# Nanobody variants against a Skunavirus HNH endonuclease

Target, the Skunavirus HNH endonuclease (possibly one domain of it): MFKIYKEKYVVYDNGDVYIIGTKEVRKLKPWVTNSDYKQVNINRKSEYLHRVIIEAFRGKSDMQVDHIDGNKNNNTLKNLQYLTQQENTAKSIGYKVEYDGKVYNSMAALARELGMSAAGVRKQFQRSGFLRGKEIIKK

Starting nanobody (VHH): QLQLVESGGGLVQAGGSMRLSCAASRNVVNYLVGWHRQAPGKQRELVAKIFGTDTYYADSVKGRFTISRDNTKNTVYLQMNSLKVEDTAVYYCAAVDPPDEKYYWGQGTQVTVSS

Predicted complex (target, then binder):
């Protein structure tokens, strides 16, 4: 599956991008940033490859782009999604926590173990950093 | 080896219509196919292109020219309506399969628009 992008580019759903000049065509070679995202030059501006791919097929959006499998090198269209502000916030809160000597994969996982609502546990964490007299440590 | 042959050019009065055909030697469903033109003393310019369901038109021809294709005949068309003297040029068909990173060109067909 492919799309014309900004007049002179062709974008494939596998993450490949070509520039179609008047007399020549060339595959773009992305480079990797210090944050592990891939970039390409589009009209002499550096653009994130994930942004180029998802915009070509699903249109422009101010939402953030998420790599569904967490692999920033996998810029196939099926691995990309726009995130709402609420989903993005939930992903930012998805860090591991330590409580009472045990590590949990998320605040929600801690809440499930304790039989509490995730919202209630997050509220106590924001208020004091403690729950039932014991510290919640962000890992 | 992809070969492209243009046809349908000739002399037409301003305001008239003409359809150009680009016959390909094989199926071009996965090719970007375009019409370019070169007027005397000017550089070759892109007029229209088609790739999948996507089309593009130069501003000078929007609303007057329509690119289309018939995959059963391996043929791409350029329907030119409301022709102007400024449309006088040699029209070339071009094709690209982007993974090949190579352009294929036809020989061209002359379109002359008289006032």
């Amino acid at each position: 599956m492919f799309k014309i992008y900004k007049e002179k580019y062709v974008v494939y759903d596998n993450g490949d991008v070509y520039i179609i000049g008047t007399k020549e065509v060339r595959k773009l070679k992305p480079w990797v940033t210090n944050s592990d995202y891939k970039q390409v030059n589009i009209n002499r501006k550096s653009e994130y490859l994930h942004r180029v791919i998802i915009e070509a097929f699903r249109g422009k959006s101010d939402m953030q782009v998420d790599h569904i499998d967490g692999n920033k090198n996998n810029n196939t269209l099926k691995n990309l999604q726009y995130l709402t502000q609420q989903e993005n916030t939930a992903k930012s809160i998805g860090y591991k926590v330590e409580y009472d000597g045990k590590v949990y994969n998320s605040m929600a996982a801690l809440a499930r173990e304790l039989g509490m609502s995730a919202a209630g546990v997050r509220k106590q964490f924001q208020r004091s950093g403690f729950l039932r007299g014991k510290e919640i440590i962000k890992k | 080896q992809l070969q492209l042959v243009e046809s349908g050019g000739g002399l037409v009065q301003a305001g008239g219509s003409m359809r150009l055909s680009c016959a390909a030697s094989r199926n071009v469903v996965n090719y970007l196919v375009g019409w370019h033109r070169q007027a005397p003393g000017k550089q070759r310019e892109l007029v229209a292109k088609i790739f999948g369901t996507d089309t593009y038109y130069a501003d000078s021809v929007k609303g007057r020219f329509t690119i289309s294709r018939d995959n059963t005949k391996n043929t791409v068309y350029l329907q030119m309506n409301s022709l102007k003297v400024e449309d006088t040029a040699v029209y070339y068909c071009a094709a690209v399969d982007p993974p090949d990173e190579k352009y294929y060109w036809g020989q061209g067909t002359q379109v002359t628009v008289s006032s």

The site lay on strands and loops near the target's N-terminus. Target F2, I4, V10, Y12, Y18, I20 and V25 offered a largely hydrophobic surface, accompanied by the charged K3, E7 and R26 and a loop from G21 to E24.

All structures and binding effects described here were computed, and none was measured. Numbering is sequential along each chain, with no antibody scheme, and residues belong to the binder unless marked as the target's. Each mutant was compared with the parent sequence, meaning the best design up to that point.

## The CDR loops and the target's strands

The first mutant combined L32F in CDR1 with E101Y in CDR3. L32 had rested on target I20, while E101 had lain against target Y18, V25 and R26 and hydrogen-bonded to the backbone of target K27. With both mutations made, the binder was predicted to bind far worse. No reliable pose emerged. Either aromatic ring may have crowded the interface, but their effects could not be separated.

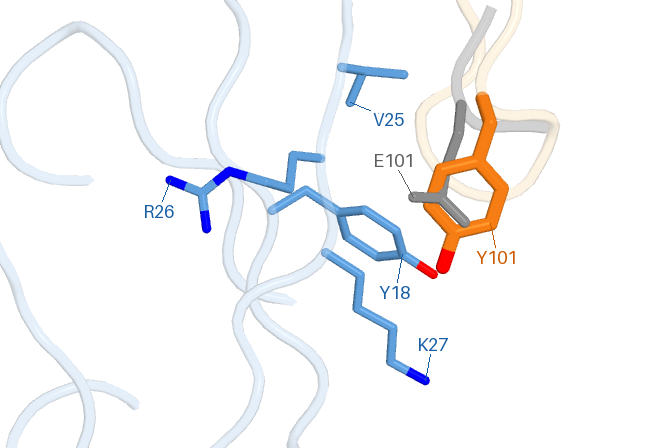
E101Y near target Y18, V25, R26 and K27, with the old side chain gray, the new one orange and target residues blue. Only one of the repeated predictions is pictured each time, with dashes for its possible hydrogen bonds; a bond that most other predictions lack is treated as absent in the text.

P98Y replaced a CDR3 proline that had nestled against target V10, Y12, Y18 and I20. Given this mutation, predicted binding dropped sharply. The binder could not be placed with confidence, which suggested that tyrosine fitted poorly where the compact proline ring had been.

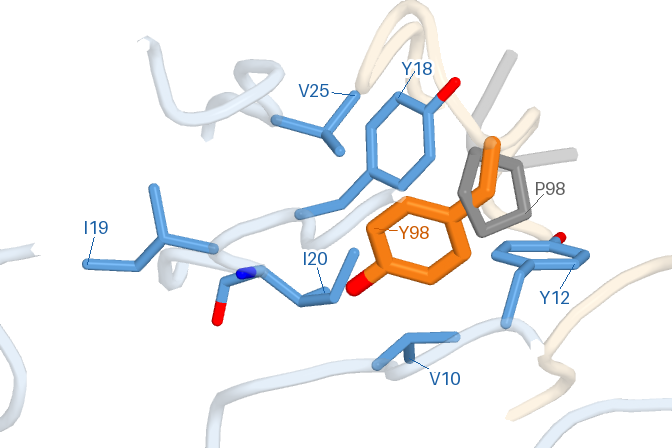
P98Y laid onto the parent's pose, with target V10, Y12, Y18, I19, I20 and V25.

F51W and P98I changed that proline along with a CDR2 phenylalanine that had touched target F2, I4 and V10. For this variant, computed binding strength shrank. I98 kept the proline's partners, but W51 met only target F2 and K3, and D54 lost its hold on target I4. The larger ring may have displaced CDR2, though either mutation could have contributed.

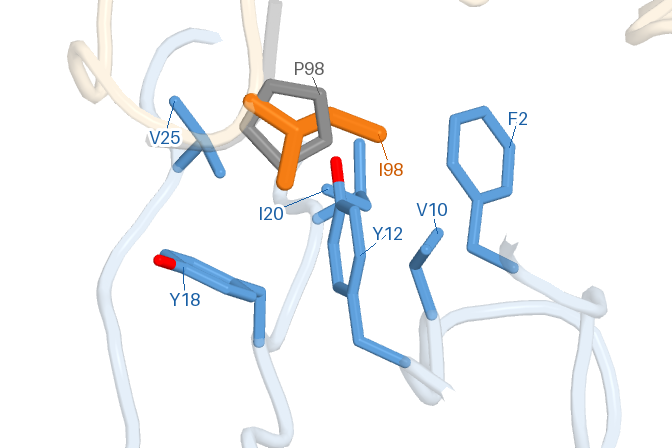
P98I with target F2, V10, Y12, Y18, I20 and V25.

L32D and Y103D altered two neighbors of target I20. Y103, in CDR3, had also lined the target's G21–E24 loop and hydrogen-bonded to its backbone. With these mutations, the binder was expected to bind far worse. The model gave no dependable pose, plausibly because burying carboxylates beside an isoleucine is costly.

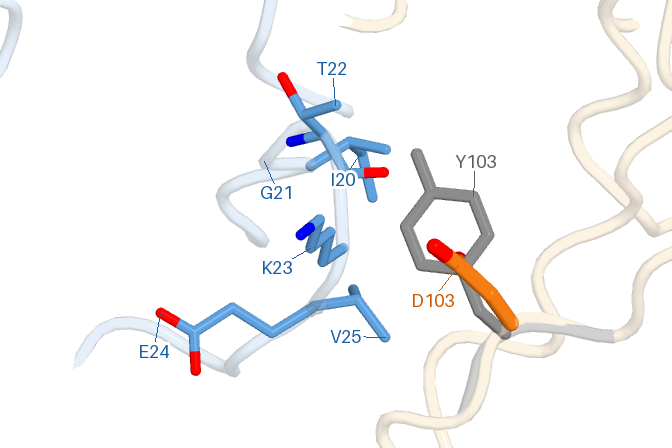
Y103D laid onto the parent's pose, with target I20 through V25.

D54W came with K102M. D54, in CDR2, had formed a salt bridge with target K3 and both touched target I4 and bonded to its backbone; K102, in CDR3, had only grazed target V25. Modelled binding, given the pair, stayed about level. W54 lay against target I4 and E7, while M102 remained peripheral. K49 and Y56 lost their contacts with target E7, and H36 reached target T22. New packing may have offset the lost polar bonds.

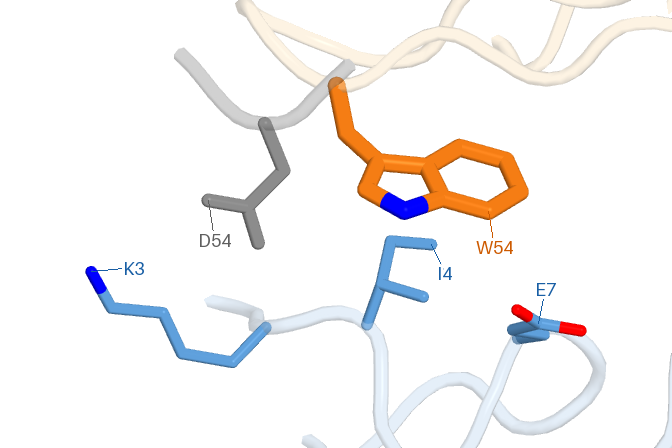
D54W with target K3, I4 and E7.

V96D changed a CDR3 valine that had leaned on target V25. For this variant, predicted binding strength shrank greatly. No trustworthy pose was found, and the likely cause was a charge placed against a nonpolar surface with nothing to pair with.

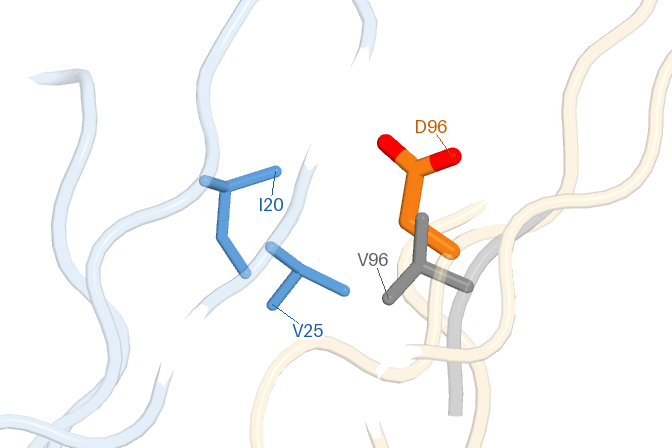
V96D laid onto the parent's pose, with target I20 and V25.

## CDR1, CDR2 and the CDR3 flank

Y31M replaced a CDR1 tyrosine that had made no consistent contact with the target. With this mutation, the binder was predicted to bind better, and the mutant became the parent sequence. M31 made no steady contact either. Elsewhere, V96 gained target I20 and D54 lost its backbone bond to target I4. These contacts did not clearly explain the gain.

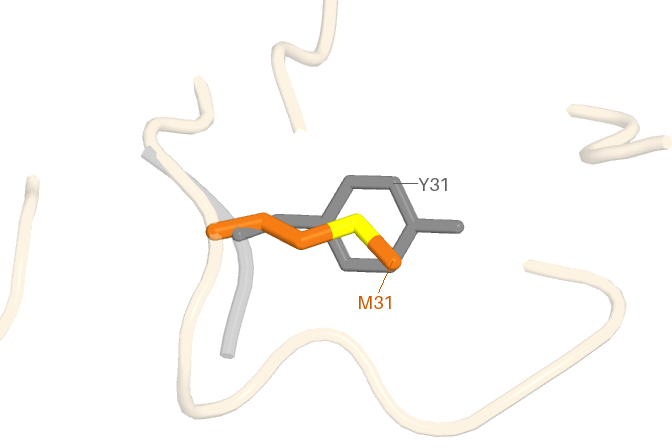
Y31M, with no target residue near enough to draw.

L32V and F51G were made together. In the parent sequence, L32 had only brushed target I20, and F51 had covered target F2, I4 and V10. Given both mutations, computed binding rose, and both were carried forward. V32 settled against target F2 and I20, while G51 scarcely reached the target. K49 gained packing against target I4, and D54 regained its backbone bond there, although E101 slipped off target Y18 and Y103 off target V25. Smaller side chains may have let CDR1 and CDR2 sit closer to the strands.

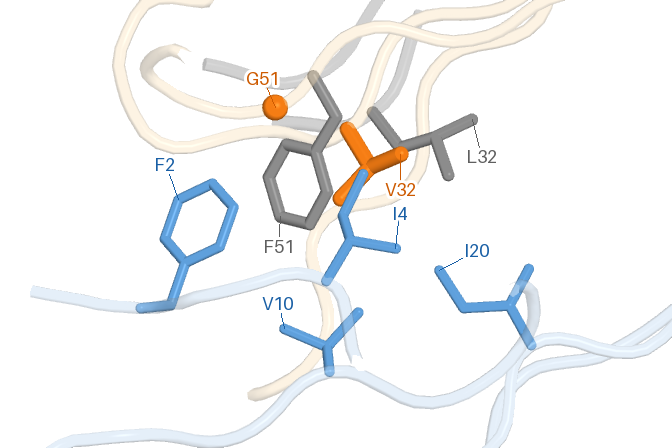
F51G and L32V with target F2, I4, V10 and I20.

D54A and E101F changed the aspartate bonded to target K3 and I4 and the glutamate that now rested on target R26. For this variant, expected binding strength fell steeply. The pose shifted: A54 met target K6 and E7, F101 met target Y12, Y18 and V25, and K49 let go of target I4 and E7. Losing polar anchors while adding a ring elsewhere may have pulled the binder out of register.

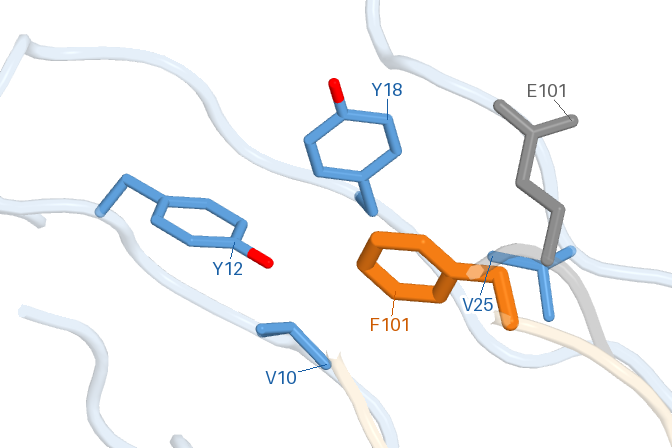
E101F with target V10, Y12, Y18 and V25, the old binder laid onto the new pose.

I50E and G51A altered adjacent CDR2 residues. Both had skimmed target I4, and G51 also target F2. With these mutations, the binder was modelled to bind worse. E50 had no lasting contact, while A51 pressed against target F2 and I4. In CDR3, E101 regained target Y18 and Y103 target V25, but P99 lost target Y12. Either the charge or the added methyl group could have changed how the binder sat.

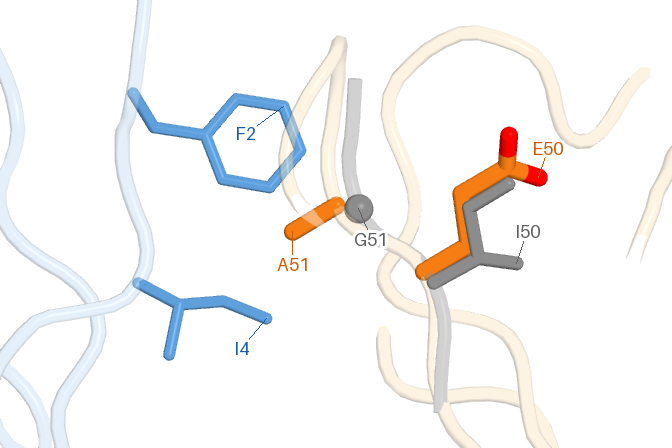
G51A and I50E with target F2 and I4.

D100R and E101L replaced two acidic CDR3 residues. D100 had lacked a steady partner, and E101 had touched target R26. Predicted binding, given this pair, rose, and the mutant became the parent sequence. L101 lay against target Y18 as well as R26, while R100 found no regular contact. Leucine probably suited the tyrosine ring and the arginine's aliphatic stem, although the loop's altered charge could also have mattered.

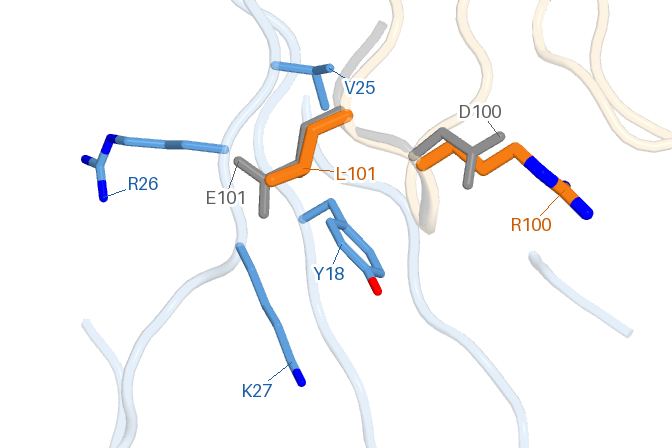
E101L and D100R with target Y18, V25, R26 and K27.

## The hydrophobic surface from target F2 to V25

G51F put phenylalanine back where glycine had made only glancing contact with target F2 and I4. For this variant, computed binding strength shrank. F51 spread over target F2, I4, V10 and Y12, but V32 lost target F2 and D54 lost its salt bridge to target K3. The ring apparently gained its contacts at its neighbors' expense, and this single mutation showed that the model preferred glycine in this background.

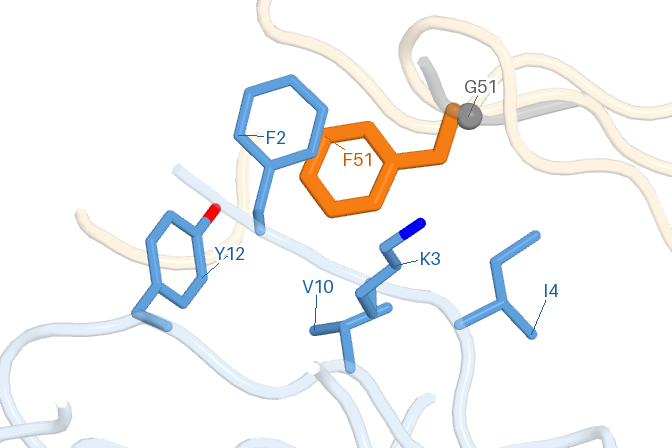
G51F with target F2, K3, I4, V10 and Y12.

P98I, this time alone, replaced the proline seated on target V10, Y12 and Y18. With this mutation, the binder was expected to bind worse. I98 kept those partners and added target I20, and L101 reached target V25, so lost packing was not the explanation. Proline's constrained backbone may have helped hold CDR3 in shape.

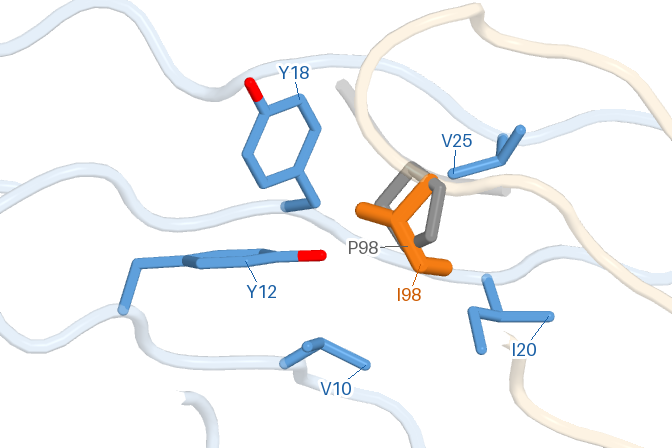
P98I with target V10, Y12, Y18, I20 and V25.

V29D changed a CDR1 valine at the fringe of target F2. Given this mutation, modelled binding stayed about level, and the parent sequence was kept. D29 was just as marginal a contact, so its charge could probably remain in water.

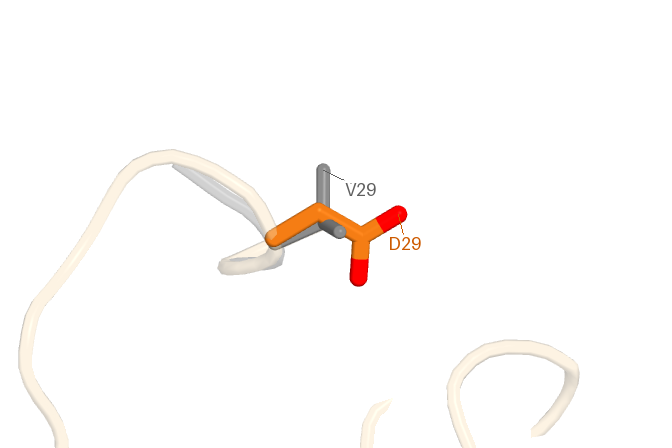
V29D, with no target residue within drawing range.

D54F and V96F replaced the aspartate that held target K3 and I4 and the valine that sat against target I20 and V25. For this variant, predicted binding strength shrank severely, and no convincing pose remained. Since a large aromatic residue had been tolerated at position 54 in an earlier background, crowding at 96 seemed the likelier cause, though neither mutation was tested alone.

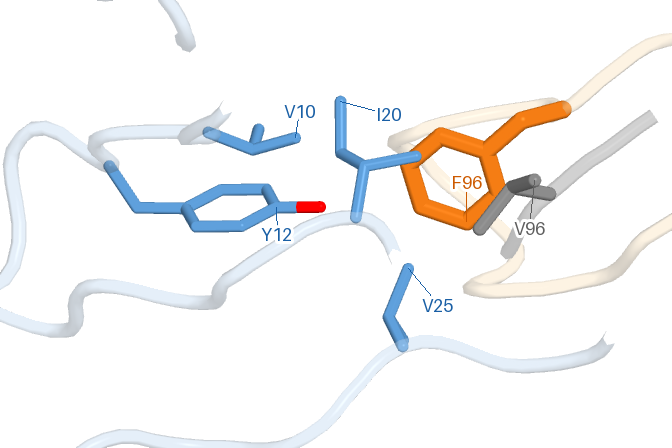
V96F with target V10, Y12, I20 and V25.

P98F exchanged the proline on target V10, Y12 and Y18 for phenylalanine. With this mutation, the binder was computed to bind worse. F98 extended its reach to target I20 and V25, but V96 lost target I20 and P99 lost target Y12. As with tyrosine and isoleucine, a larger side chain seemed a poor substitute for proline's compact, rigid ring.

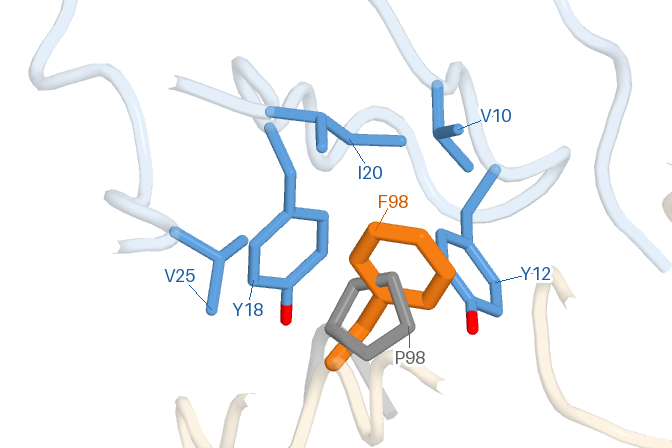
P98F with target V10, Y12, Y18, I20 and V25.

## The target's G21–E24 loop

P98I was paired with Y103W. P98 had contacted target V10, Y12 and Y18, while Y103 had lain along target I20, T22, K23 and E24 and bonded to the backbone of target G21 and T22. Expected binding, given both mutations, dropped. I98 again added target I20, but W103 kept only target I20 and E24, without the hydrogen bonds. Tryptophan appeared to match the loop less well, though P98I alone had already been unfavorable.

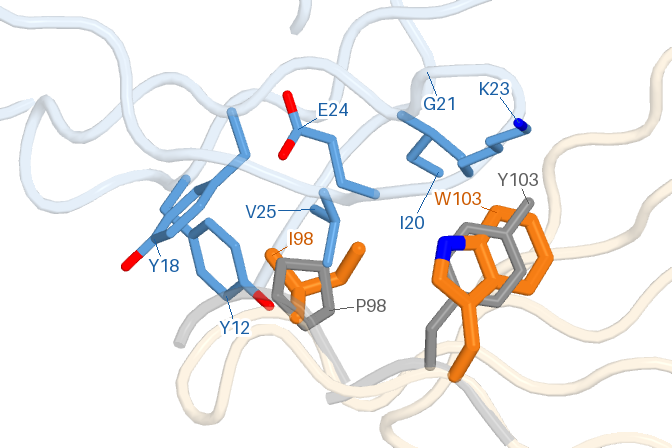
Y103W and P98I with target Y12, Y18, I20, G21, K23, E24 and V25.

G52L and Y103F changed a CDR2 glycine that had just reached target F2 and the tyrosine bonded to the target loop. For this variant, predicted binding strength persisted, and the parent sequence stayed in place. F103 preserved the tyrosine's packing but not its hydrogen bonds. L52 met target M1 and F2, V32 reached target V10, and T53 bonded to target K3 as D54 lost its salt bridge. The gains and losses may have cancelled.

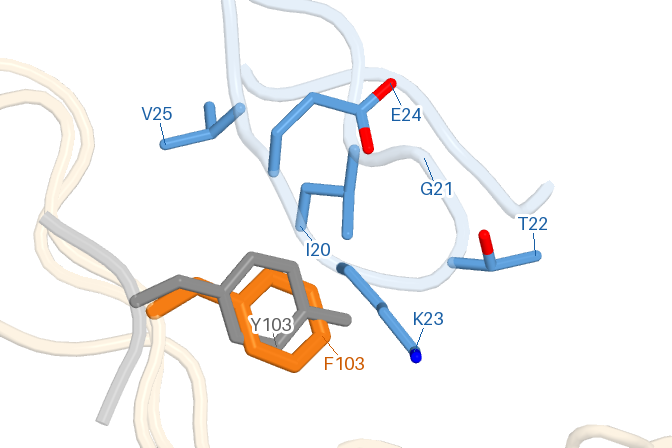
Y103F with target I20 through V25.

## The whole interface

The best design carried Y31M, L32V, F51G, D100R and E101L. It had a confidently modelled interface and was predicted to bind far better than the starting nanobody.

Its sequence was: QLQLVESGGGLVQAGGSMRLSCAASRNVVNMVVGWHRQAPGKQRELVAKIGGTDTYYADSVKGRFTISRDNTKNTVYLQMNSLKVEDTAVYYCAAVDPPRLKYYWGQGTQVTVSS

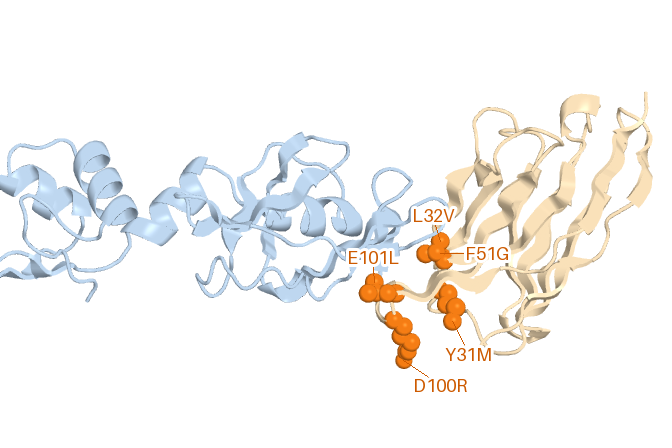
The whole final complex, with the target pale blue, the binder pale orange and side chains that differ from the start as orange spheres.

The predictions favored a binder that covered this target's hydrophobic strands with compact nonpolar side chains. CDR3 carried much of the interface, with V96 on target I20 and V25, P98 on target V10, Y12 and Y18, and P99 on target Y12. Proline outranked every replacement tried at 98. Leucine at 101, introduced together with R100, suited target Y18 and R26. Tyrosine at 103 supplied both a ring and hydrogen bonds to the target loop, although phenylalanine was tolerated alongside G52L.

In the other loops, the predictions favored valine at 32 with glycine at 51, and methionine at 31 for no evident contact reason. K49, D54 and Y56 engaged target K3, I4 and E7, though the D54 salt bridge appeared dispensable when other contacts formed.

They disfavored aspartate at 96, larger residues at 98 and a return to phenylalanine at 51. Paired mutations also cast doubt on acids at 32, 50 and 103 and on aromatic rings at 32, 96 and 101. Overall, the predictions rewarded side chains that left their neighbors room to fit over those that simply touched more of the target.